The binder covered a surface of 5-formyltetrahydrofolate cyclo-ligase from Flavobacteriales that ran from a helix rich in lysine and arginine, across loops bearing aromatic side chains, to a stretch of strand with valine and leucine. The binder itself was a 64-residue miniprotein with four helices. All structures and binding outcomes described here were computed, not measured.

Target sequence: MLKAELRKKYMQQRKALSRDEAFLLSEKIFHNFITYFSPHAGQKIHIFVPIEKFNEIDTRIFIKYFLAQNIRVYVPKVVGNQLINIEVFNDSVFEMNSWGISEPVSNEDSGEVEFHYVITPLLYCDRNGNRVGYGKGFYDGLFQSISPATKKIGVNYFDPDDSIDDVWENDIPLDYLVTPTEILSFLSGFE

Starting binder sequence: DDDDRLMELAIQLSELDEKNRVKMTPTSVMDFVAKNPEAMEIKQQMQGLVGGNDEAFLAIILLH

Folding the sequences together gives this model.
């Protein structure tokens, strides 16, 4: 299928989930992530803040847990003409912007560019780790510049079932996909 | 329904950006929108649904 067809298909499937179903599935994704990766105190995690209007995976479950475990949490924000990473703390204040997107009130650029995990938003990810999102944006740039040791992790409600016909040569695949039922590794070797 | 329409418009703009090989930075997206009537129309429809400023628009397009 083309990326355009996949966006329409999986947006429709995402919209078909009730809020309660989406939360339950988000808890399962969270549990699978924690069990498999076992993140620990002092590690640095980059994670998106969910757009509730789009029924995105409820990463607030992840953020709350990470902060409670003394894991350092960073969320992306657009400030003026820049994409910055804001460090989040237990006392951080979040507000809805004018489009109903929750974001930290702080505009303080952490300057952090290296992470142990990057938890990546998407509409679809295939069995080769190729992701389809609303756009390519921040994550394509981030993945080109970060350490190979950083784990690039997608989260989705749905298991991969479709092929992507229009993958670009310069697309950087994810390392893992976490769903409510499984974790897929796209890492092909140890070299 | 307004949330559904917003998602559809965000996807339409993402597909237009890909077709035109737009570099996905705040500056490049805003320059593309300013120079492309179809992209500008999509952005204006999105702002008509929810209001808001360019930072909020860019957050949807770049961070999700």
């Amino acid at each position: 299928m083309l990326k355009a067809e996949l966006r329409k298909k999986y947006m429709q499937q995402r919209k078909a989930l009730s809020r309660d179903e989406a939360f339950l599935l988000s808890e399962k994704i969270f549990h699978n992530f924690i069990t498999y990766f076992s993140p620990h105190a002092g590690q640095k995690i980059h994670i998106f803040v969910p757009i509730e209007k789009f029924n995105e995976i409820d990463t607030r479950i992840f953020i709350k847990y990470f902060l409670a475990q003394n894991i350092r949490v960073y969320v992306p924000k657009v400030v003026g003409n820049q994409l910055i990473n804001i460090e989040v703390f237990n006392d951080s204040v979040f507000e809805m912007n004018s489009w109903g997107i929750s974001e930290p009130v702080s505009n303080e650029d952490s300057g952090e560019v290296e992470f142990h995990y990057v938890i990546t938003p998407l509409l679809y990810c295939d069995r080769n780790g190729n992701r389809v999102g609303y756009g390519k944006g921040f994550y394509d740039g981030l993945f080109q510049s970060i350490s190979p040791a950083t784990k690039k992790i997608g989260v989705n409600y749905f298991d991969p079932d479709d092929s992507i016909d229009d993958v670009w040569e310069n697309d950087i695949p994810l390392d893992y996909l976490v769903t409510p039922t499984e974790i897929l590794s796209f890492l092909s070797g140890f070299e | 329904d307004d949330d559904d329409r917003l998602m559809e418009l965000a996807i339409q703009l993402s597909e237009l950006d890909e077709k035109n090989r737009v570099k996905m930075t705040p500056t490049s997206v805003m320059d593309f929108v300013a120079k492309n009537p179809e992209a500008m129309e999509i952005k204006q429809q999105m702002q008509g649904l929810v209001g808001g400023n360019d930072e909020a628009f860019l957050a949807i397009i770049l961070l999700h």

Each mutant was built on the best design so far, called the parent sequence, and compared with it.

With M7E, the predicted affinity of the binder for the target rose. Met7, in the binder's first helix, had rested against the target's Met11, Lys15 and Phe54. Glutamate kept those neighbours while adding a salt bridge to Lys15 and a hydrogen bond to the target's Tyr134. Its methylene groups probably preserved some packing while its carboxylate suited the basic surroundings. The change was carried forward.

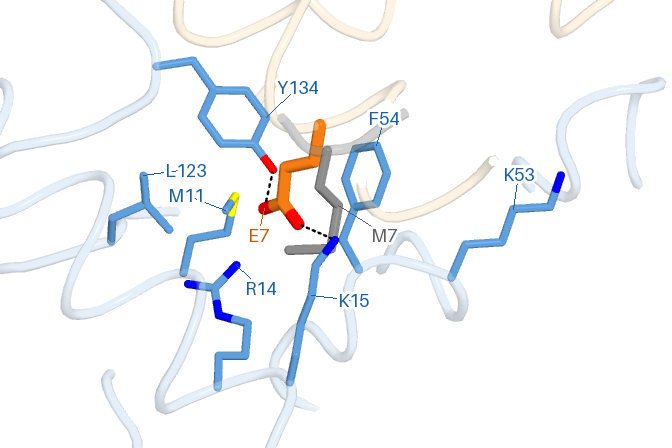
M7E beside target Met11, Arg14, Lys15, Phe54 and Tyr134, with the old side chain gray, the new one orange and target residues blue. These views use one predicted model apiece and draw its polar contacts as dashes; only those that persist from model to model count as bonds in the text.

Where S14G+E15D was made, modelled affinity climbed. Further along the first helix, Gly14 gave up serine's hydrogen bond to the backbone of the target's Tyr134, while the shorter Asp15 retained a salt bridge to the target's Arg7. The binder's Glu18 gained contact with target Lys136 and Trp168, although it also approached the like-charged Asp171. Smaller side chains may have let the helix settle more comfortably. Both changes joined the parent sequence.

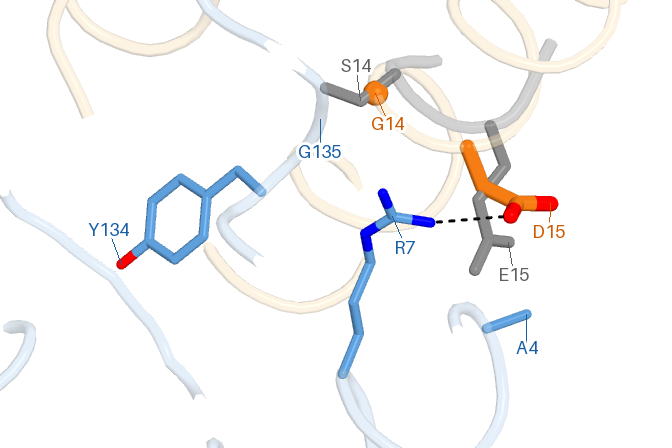
S14G+E15D with target Ala4, Arg7, Tyr134 and Gly135.

Relative to the parent sequence, R21D+M24L was predicted to bind worse. In the loop after the binder's first helix, Arg21 had lain against the target's Trp168, which aspartate scarcely reached. Leu24 touched more of the target than methionine had, adding Lys136 and Asp140 to Gly137. Arginine often lies favorably on aromatic rings, so losing that contact may have outweighed any gain.

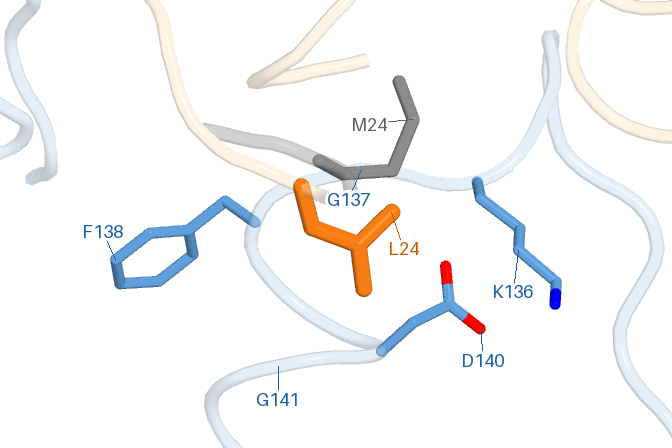
M24L with target Lys136, Gly137 and Asp140.

The L6F+L62F mutant was expected to show much weaker binding than the parent sequence. Phe6 kept leucine's contacts with target Phe54 and Trp99, and Phe62, in the fourth helix, kept those with target Leu83 and Phe138. Both rings reached additional neighbours, but the salt bridge from binder Asp3 to target Lys53 disappeared. The extra bulk possibly nudged the binder out of a good fit.

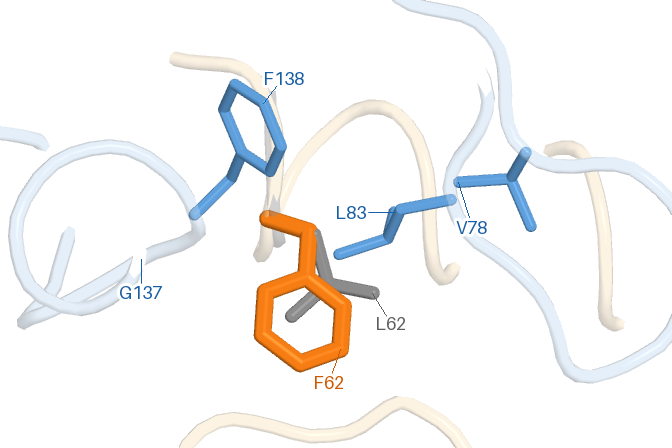
L62F with target Val78, Leu83, Gly137 and Phe138.

With E8H+F57K, the design ranked below the parent sequence in predicted binding. His8 touched the target's Met11 as glutamate had. In the fourth helix, Lys57 stayed against the target's Trp99 and added a salt bridge to its Glu103 and a hydrogen bond to its Val78 backbone, while binder Glu55 lost its hydrogen bond to target Gly80. The new polar links may not have repaid the removal of an aromatic ring from the tryptophan.

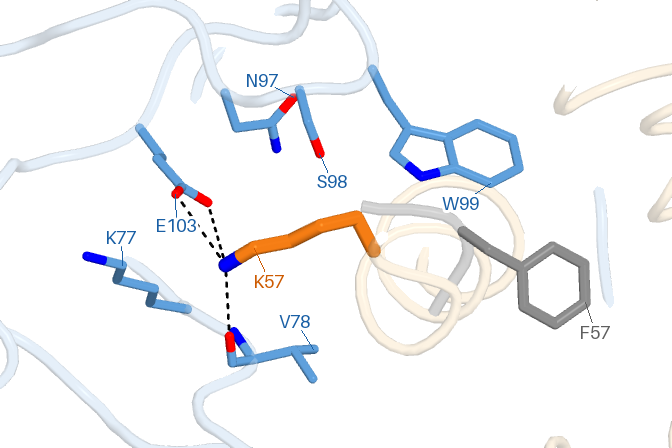
F57K with target Val78, Asn97, Trp99 and Glu103.

The computed effect of V50A+G52E+I61M on binding was favorable. At the end of the binder's third helix, Ala50 kept valine's contact with the target's Trp99 and gained a backbone hydrogen bond to it, perhaps because a smaller side chain allowed a closer approach. Binder Glu52 found no lasting partner, and Met61, like isoleucine before it, only grazed target Gly137. The contacts point to position 50, but its contribution was not isolated. All three changes were kept.

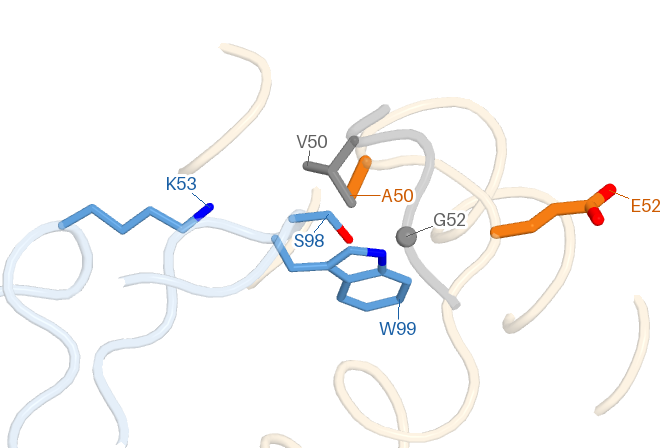
V50A+G52E with target Lys53, Ser98 and Trp99.

With E8S, predicted affinity stayed about where it was. The binder's Glu8 had leaned on the target's Met11, and serine hardly reached it, which suggests that this contact contributed little. The parent sequence retained glutamate.

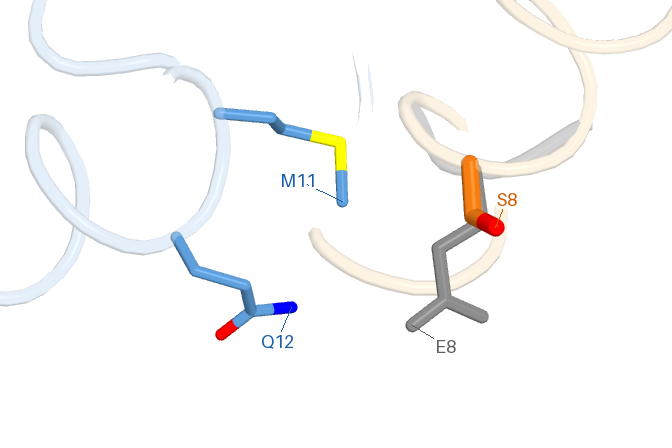
E8S with target Met11 and Gln12.

Where A56F was made, computed affinity fell. Ala56, in the binder's fourth helix, had sat against the target's Trp99, and phenylalanine extended to the neighbouring Asn97 as well. However, binder Asn53 lost both its hydrogen bond to target Ser98 and its contact with Trp99. The ring probably crowded a loop that had fitted well around alanine.

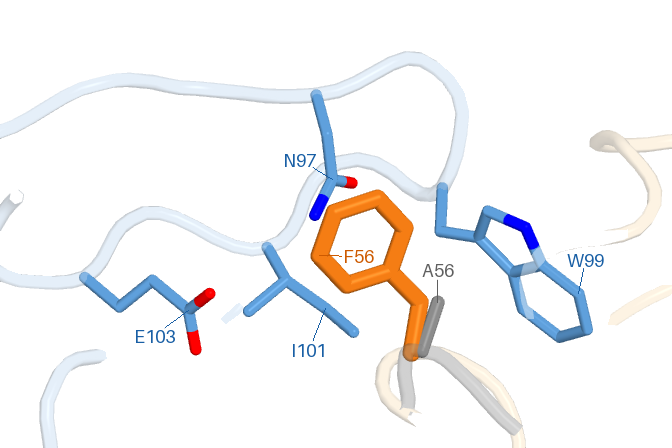
A56F with target Asn97, Trp99, Ile101 and Glu103.

Relative to the parent sequence, E8L+E18P+A56S bound worse in the prediction. Proline at binder position 18 exchanged salt bridges with target Lys3 and Arg7 for packing and a backbone hydrogen bond with target Trp168. Leu8 only brushed the target's Met11, and Ser56 added a hydrogen bond to the target's Asn97. The lost charge pairing is a plausible cause, as is proline's tendency to disrupt a helix.

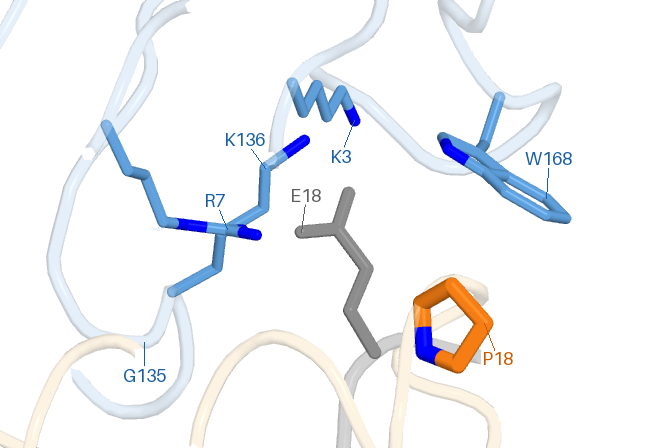
E18P with target Lys3, Arg7, Lys136 and Trp168.

The L62D mutant was predicted to show far weaker binding than the parent sequence. Aspartate preserved both the contact with the target's Leu83 and the main-chain hydrogen bond with its Phe138, although binder Glu18, Met24 and Pro26 lost contacts elsewhere. A retained contact can hide a large chemical difference: a carboxylate beside leucine probably pays for shedding water without finding a charged partner.

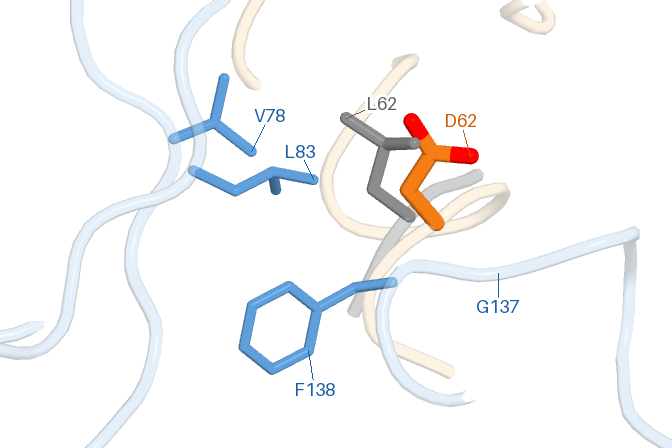
L62D with target Val78, Leu83, Gly137 and Phe138.

With L63A+H64L, the design ranked far below the parent sequence in modelled binding. At the binder's C terminus, Leu63 had nestled among target Pro76, Lys77, Val78, Leu83 and Phe138, with a backbone hydrogen bond to Tyr139. Alanine touched only the target's Ile51. Leu64 stayed beside target Tyr134 but could not replace histidine's hydrogen bond to target Glu56. Together the changes appeared to remove a hydrophobic anchor and its polar support.

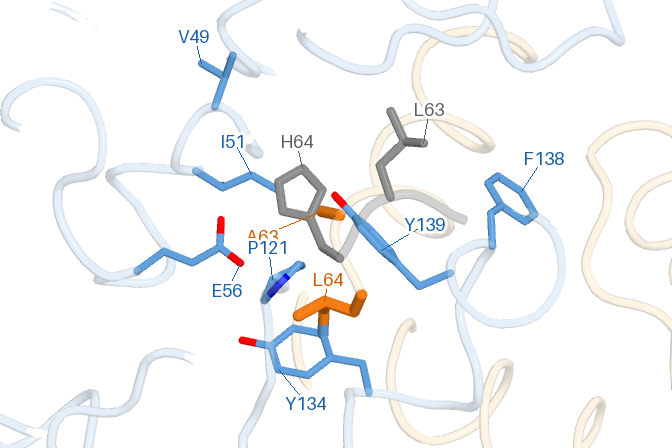
L63A+H64L with target Ile51, Glu56, Tyr134, Phe138 and Tyr139.

The predicted effect of P26M+E55Y on binding was strongly detrimental. In the binder's second helix, Met26 kept proline's contact with target Asn81 but traded Gln82 for Val78. In the fourth, Tyr55 also shifted toward the target's Val78, leaving Val79 while keeping the hydrogen bond to Gly80. Binder Leu63 lost touch with target Leu83, so crowding is possible, but these modest shifts do not readily explain so large a drop.

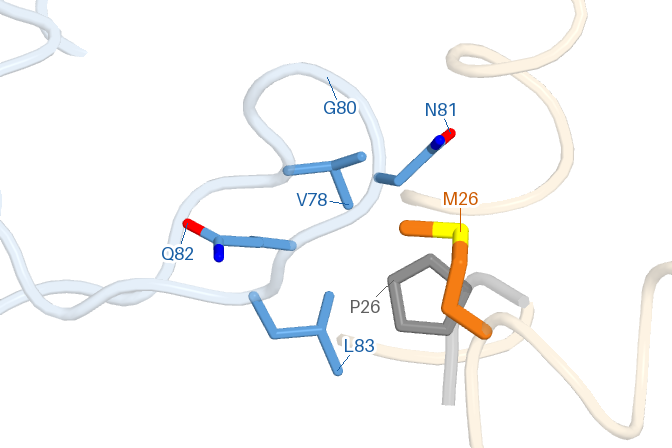
P26M with target Val78, Asn81, Gln82 and Leu83.

With D15W+A50M, predicted affinity fell sharply. The mutant could not be placed reliably on the target, so its contacts were unknown. In the parent sequence, Asp15 had paired with the target's Arg7 and Ala50 had fitted against its Trp99. Tryptophan removed the charge and methionine added bulk, and either could have upset the fit.

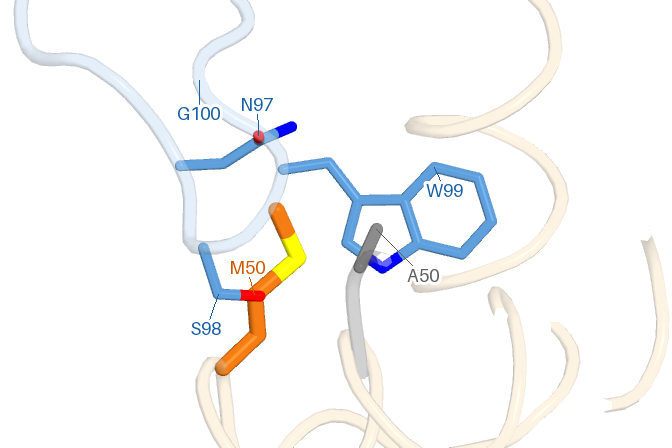
A50M laid onto the parent sequence's pose, with target Asn97, Ser98, Trp99 and Gly100.

Where A50G+N53S+A56R was made, modelled affinity dropped steeply. The binder shifted on the target, with Gly50 and Ser53 losing their predecessors' hydrogen bonds to target Trp99 and Ser98, respectively. Arg56 left Trp99 and formed a salt bridge with target Glu103, but also came near the target's positively charged Lys77. Binder Gly51 lost its backbone hydrogen bond to Trp99 too, so the close fit around the tryptophan seemed to have loosened.

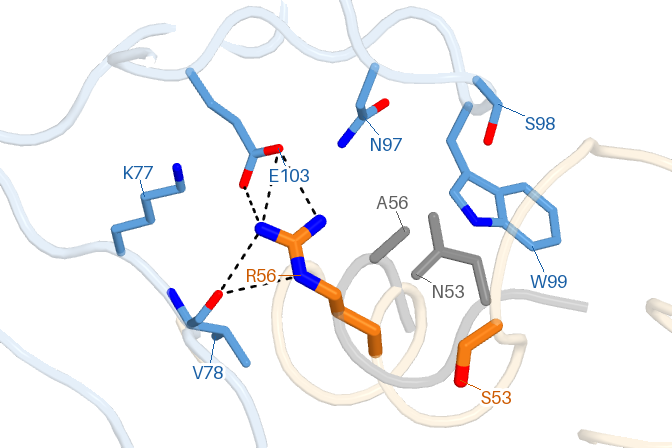
N53S+A56R with target Lys77, Val78, Ser98, Trp99 and Glu103.

Relative to the parent sequence, I11L+E55Y+L62Y was expected to bind much worse. In the first helix, Leu11 kept isoleucine's contacts with target Arg7, Met11 and Tyr134 but lost Lys8. Tyr55 lacked the hydrogen bond to target Gly80, and Tyr62 lacked the main-chain bond to target Phe138. The large rings may have kept the fourth helix from meeting the target's backbone properly.

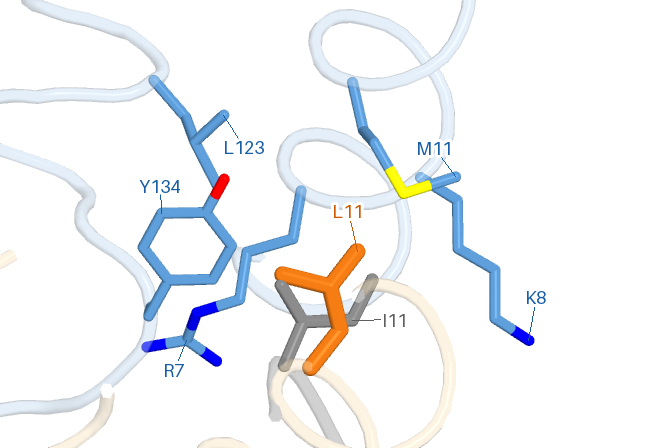
I11L with target Arg7, Lys8, Met11 and Tyr134.

The G14M+E18W mutant was computed to show weaker binding than the parent sequence. Met14 reached target Arg7, Tyr134 and Gly135, where glycine had made little contact. Trp18, however, had no consistent partner, and the salt bridges to target Lys3 and Arg7 were gone. Added packing apparently did not make up for the missing acid.

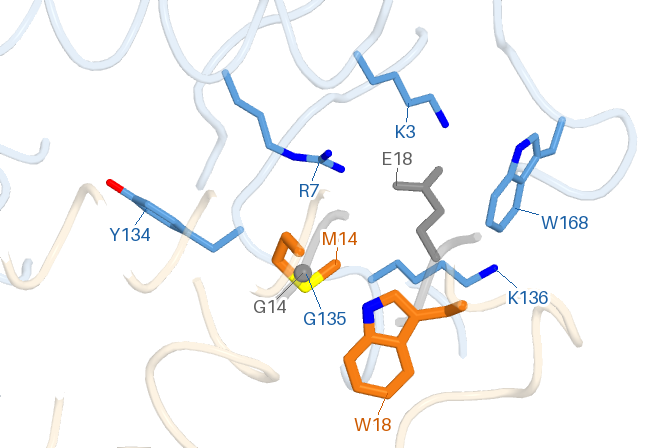
G14M+E18W with target Lys3, Arg7, Tyr134, Gly135 and Lys136.

With E7L+I11N+F57Y, the design ranked far below the parent sequence in predicted binding. Glu7 had been salt-bridged to the target's Arg14 in this parent and hydrogen-bonded to its Tyr134, whereas leucine offered only packing. Asn11 kept Tyr134 but lost target Arg7, Lys8 and Met11, while Tyr57 remained on target Trp99. Reversing the polar and nonpolar character of positions 7 and 11 probably mismatched the first helix with the surface beneath it.

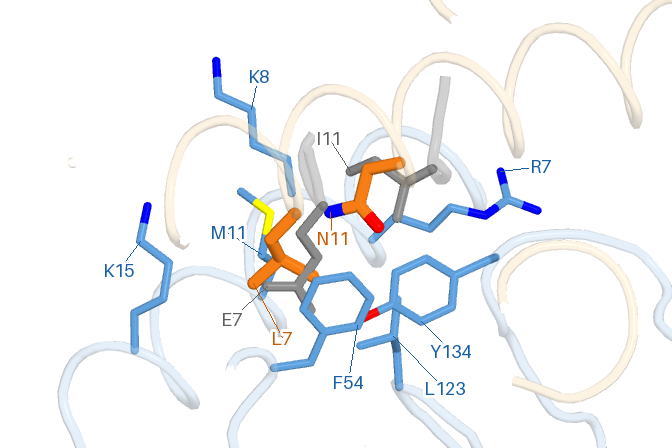
E7L+I11N with target Arg7, Lys8, Met11, Lys15, Phe54 and Tyr134.

The best design overall carried M7E+S14G+E15D+V50A+G52E+I61M. It was predicted to bind far better than the starting design, and its interface was modelled with confidence.

Final binder sequence: DDDDRLEELAIQLGDLDEKNRVKMTPTSVMDFVAKNPEAMEIKQQMQGLAGENDEAFLAIMLLH

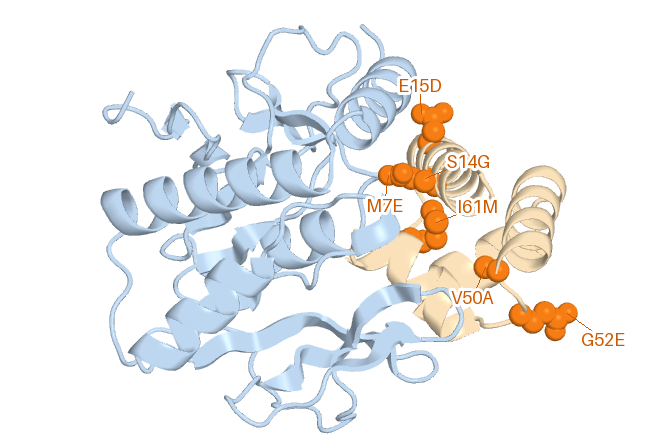
The whole final complex, with the target pale blue, the binder pale orange and side chains that differ from the start shown as orange spheres.

Against this target, the predictions favored a first helix that presented acids to the target's basic helix. Binder Asp4 paired with target Lys15, Glu7 with Arg14, Asp15 with Arg7, and Glu18 with Lys3 and Arg7. Glutamate at position 7 had the most direct support, because it was introduced alone. Among these acids, the favored binder kept hydrophobic Leu6 and Ile11 and a small residue at position 14.

Around the target's Trp99, the predictions favored a close fit, with alanine at binder positions 50 and 56, hydrogen bonds from Gly51 and Asn53, and hydrophobic Phe57 and Ile60. At the binder's C terminus they favored Leu62 against target Leu83, Leu63 between target Val78 and Phe138, and His64 bonded to target Glu56.

The clearest things to avoid were an acid at binder position 62 and a large ring at 56. With less certainty, since the changes came in groups, the predictions also disfavored aromatic residues at 55 or 62, methionine or glycine at 50, trimming Leu63, and removing the acids at 7, 15 or 18. New contacts seldom improved predicted binding when they came at the expense of these features.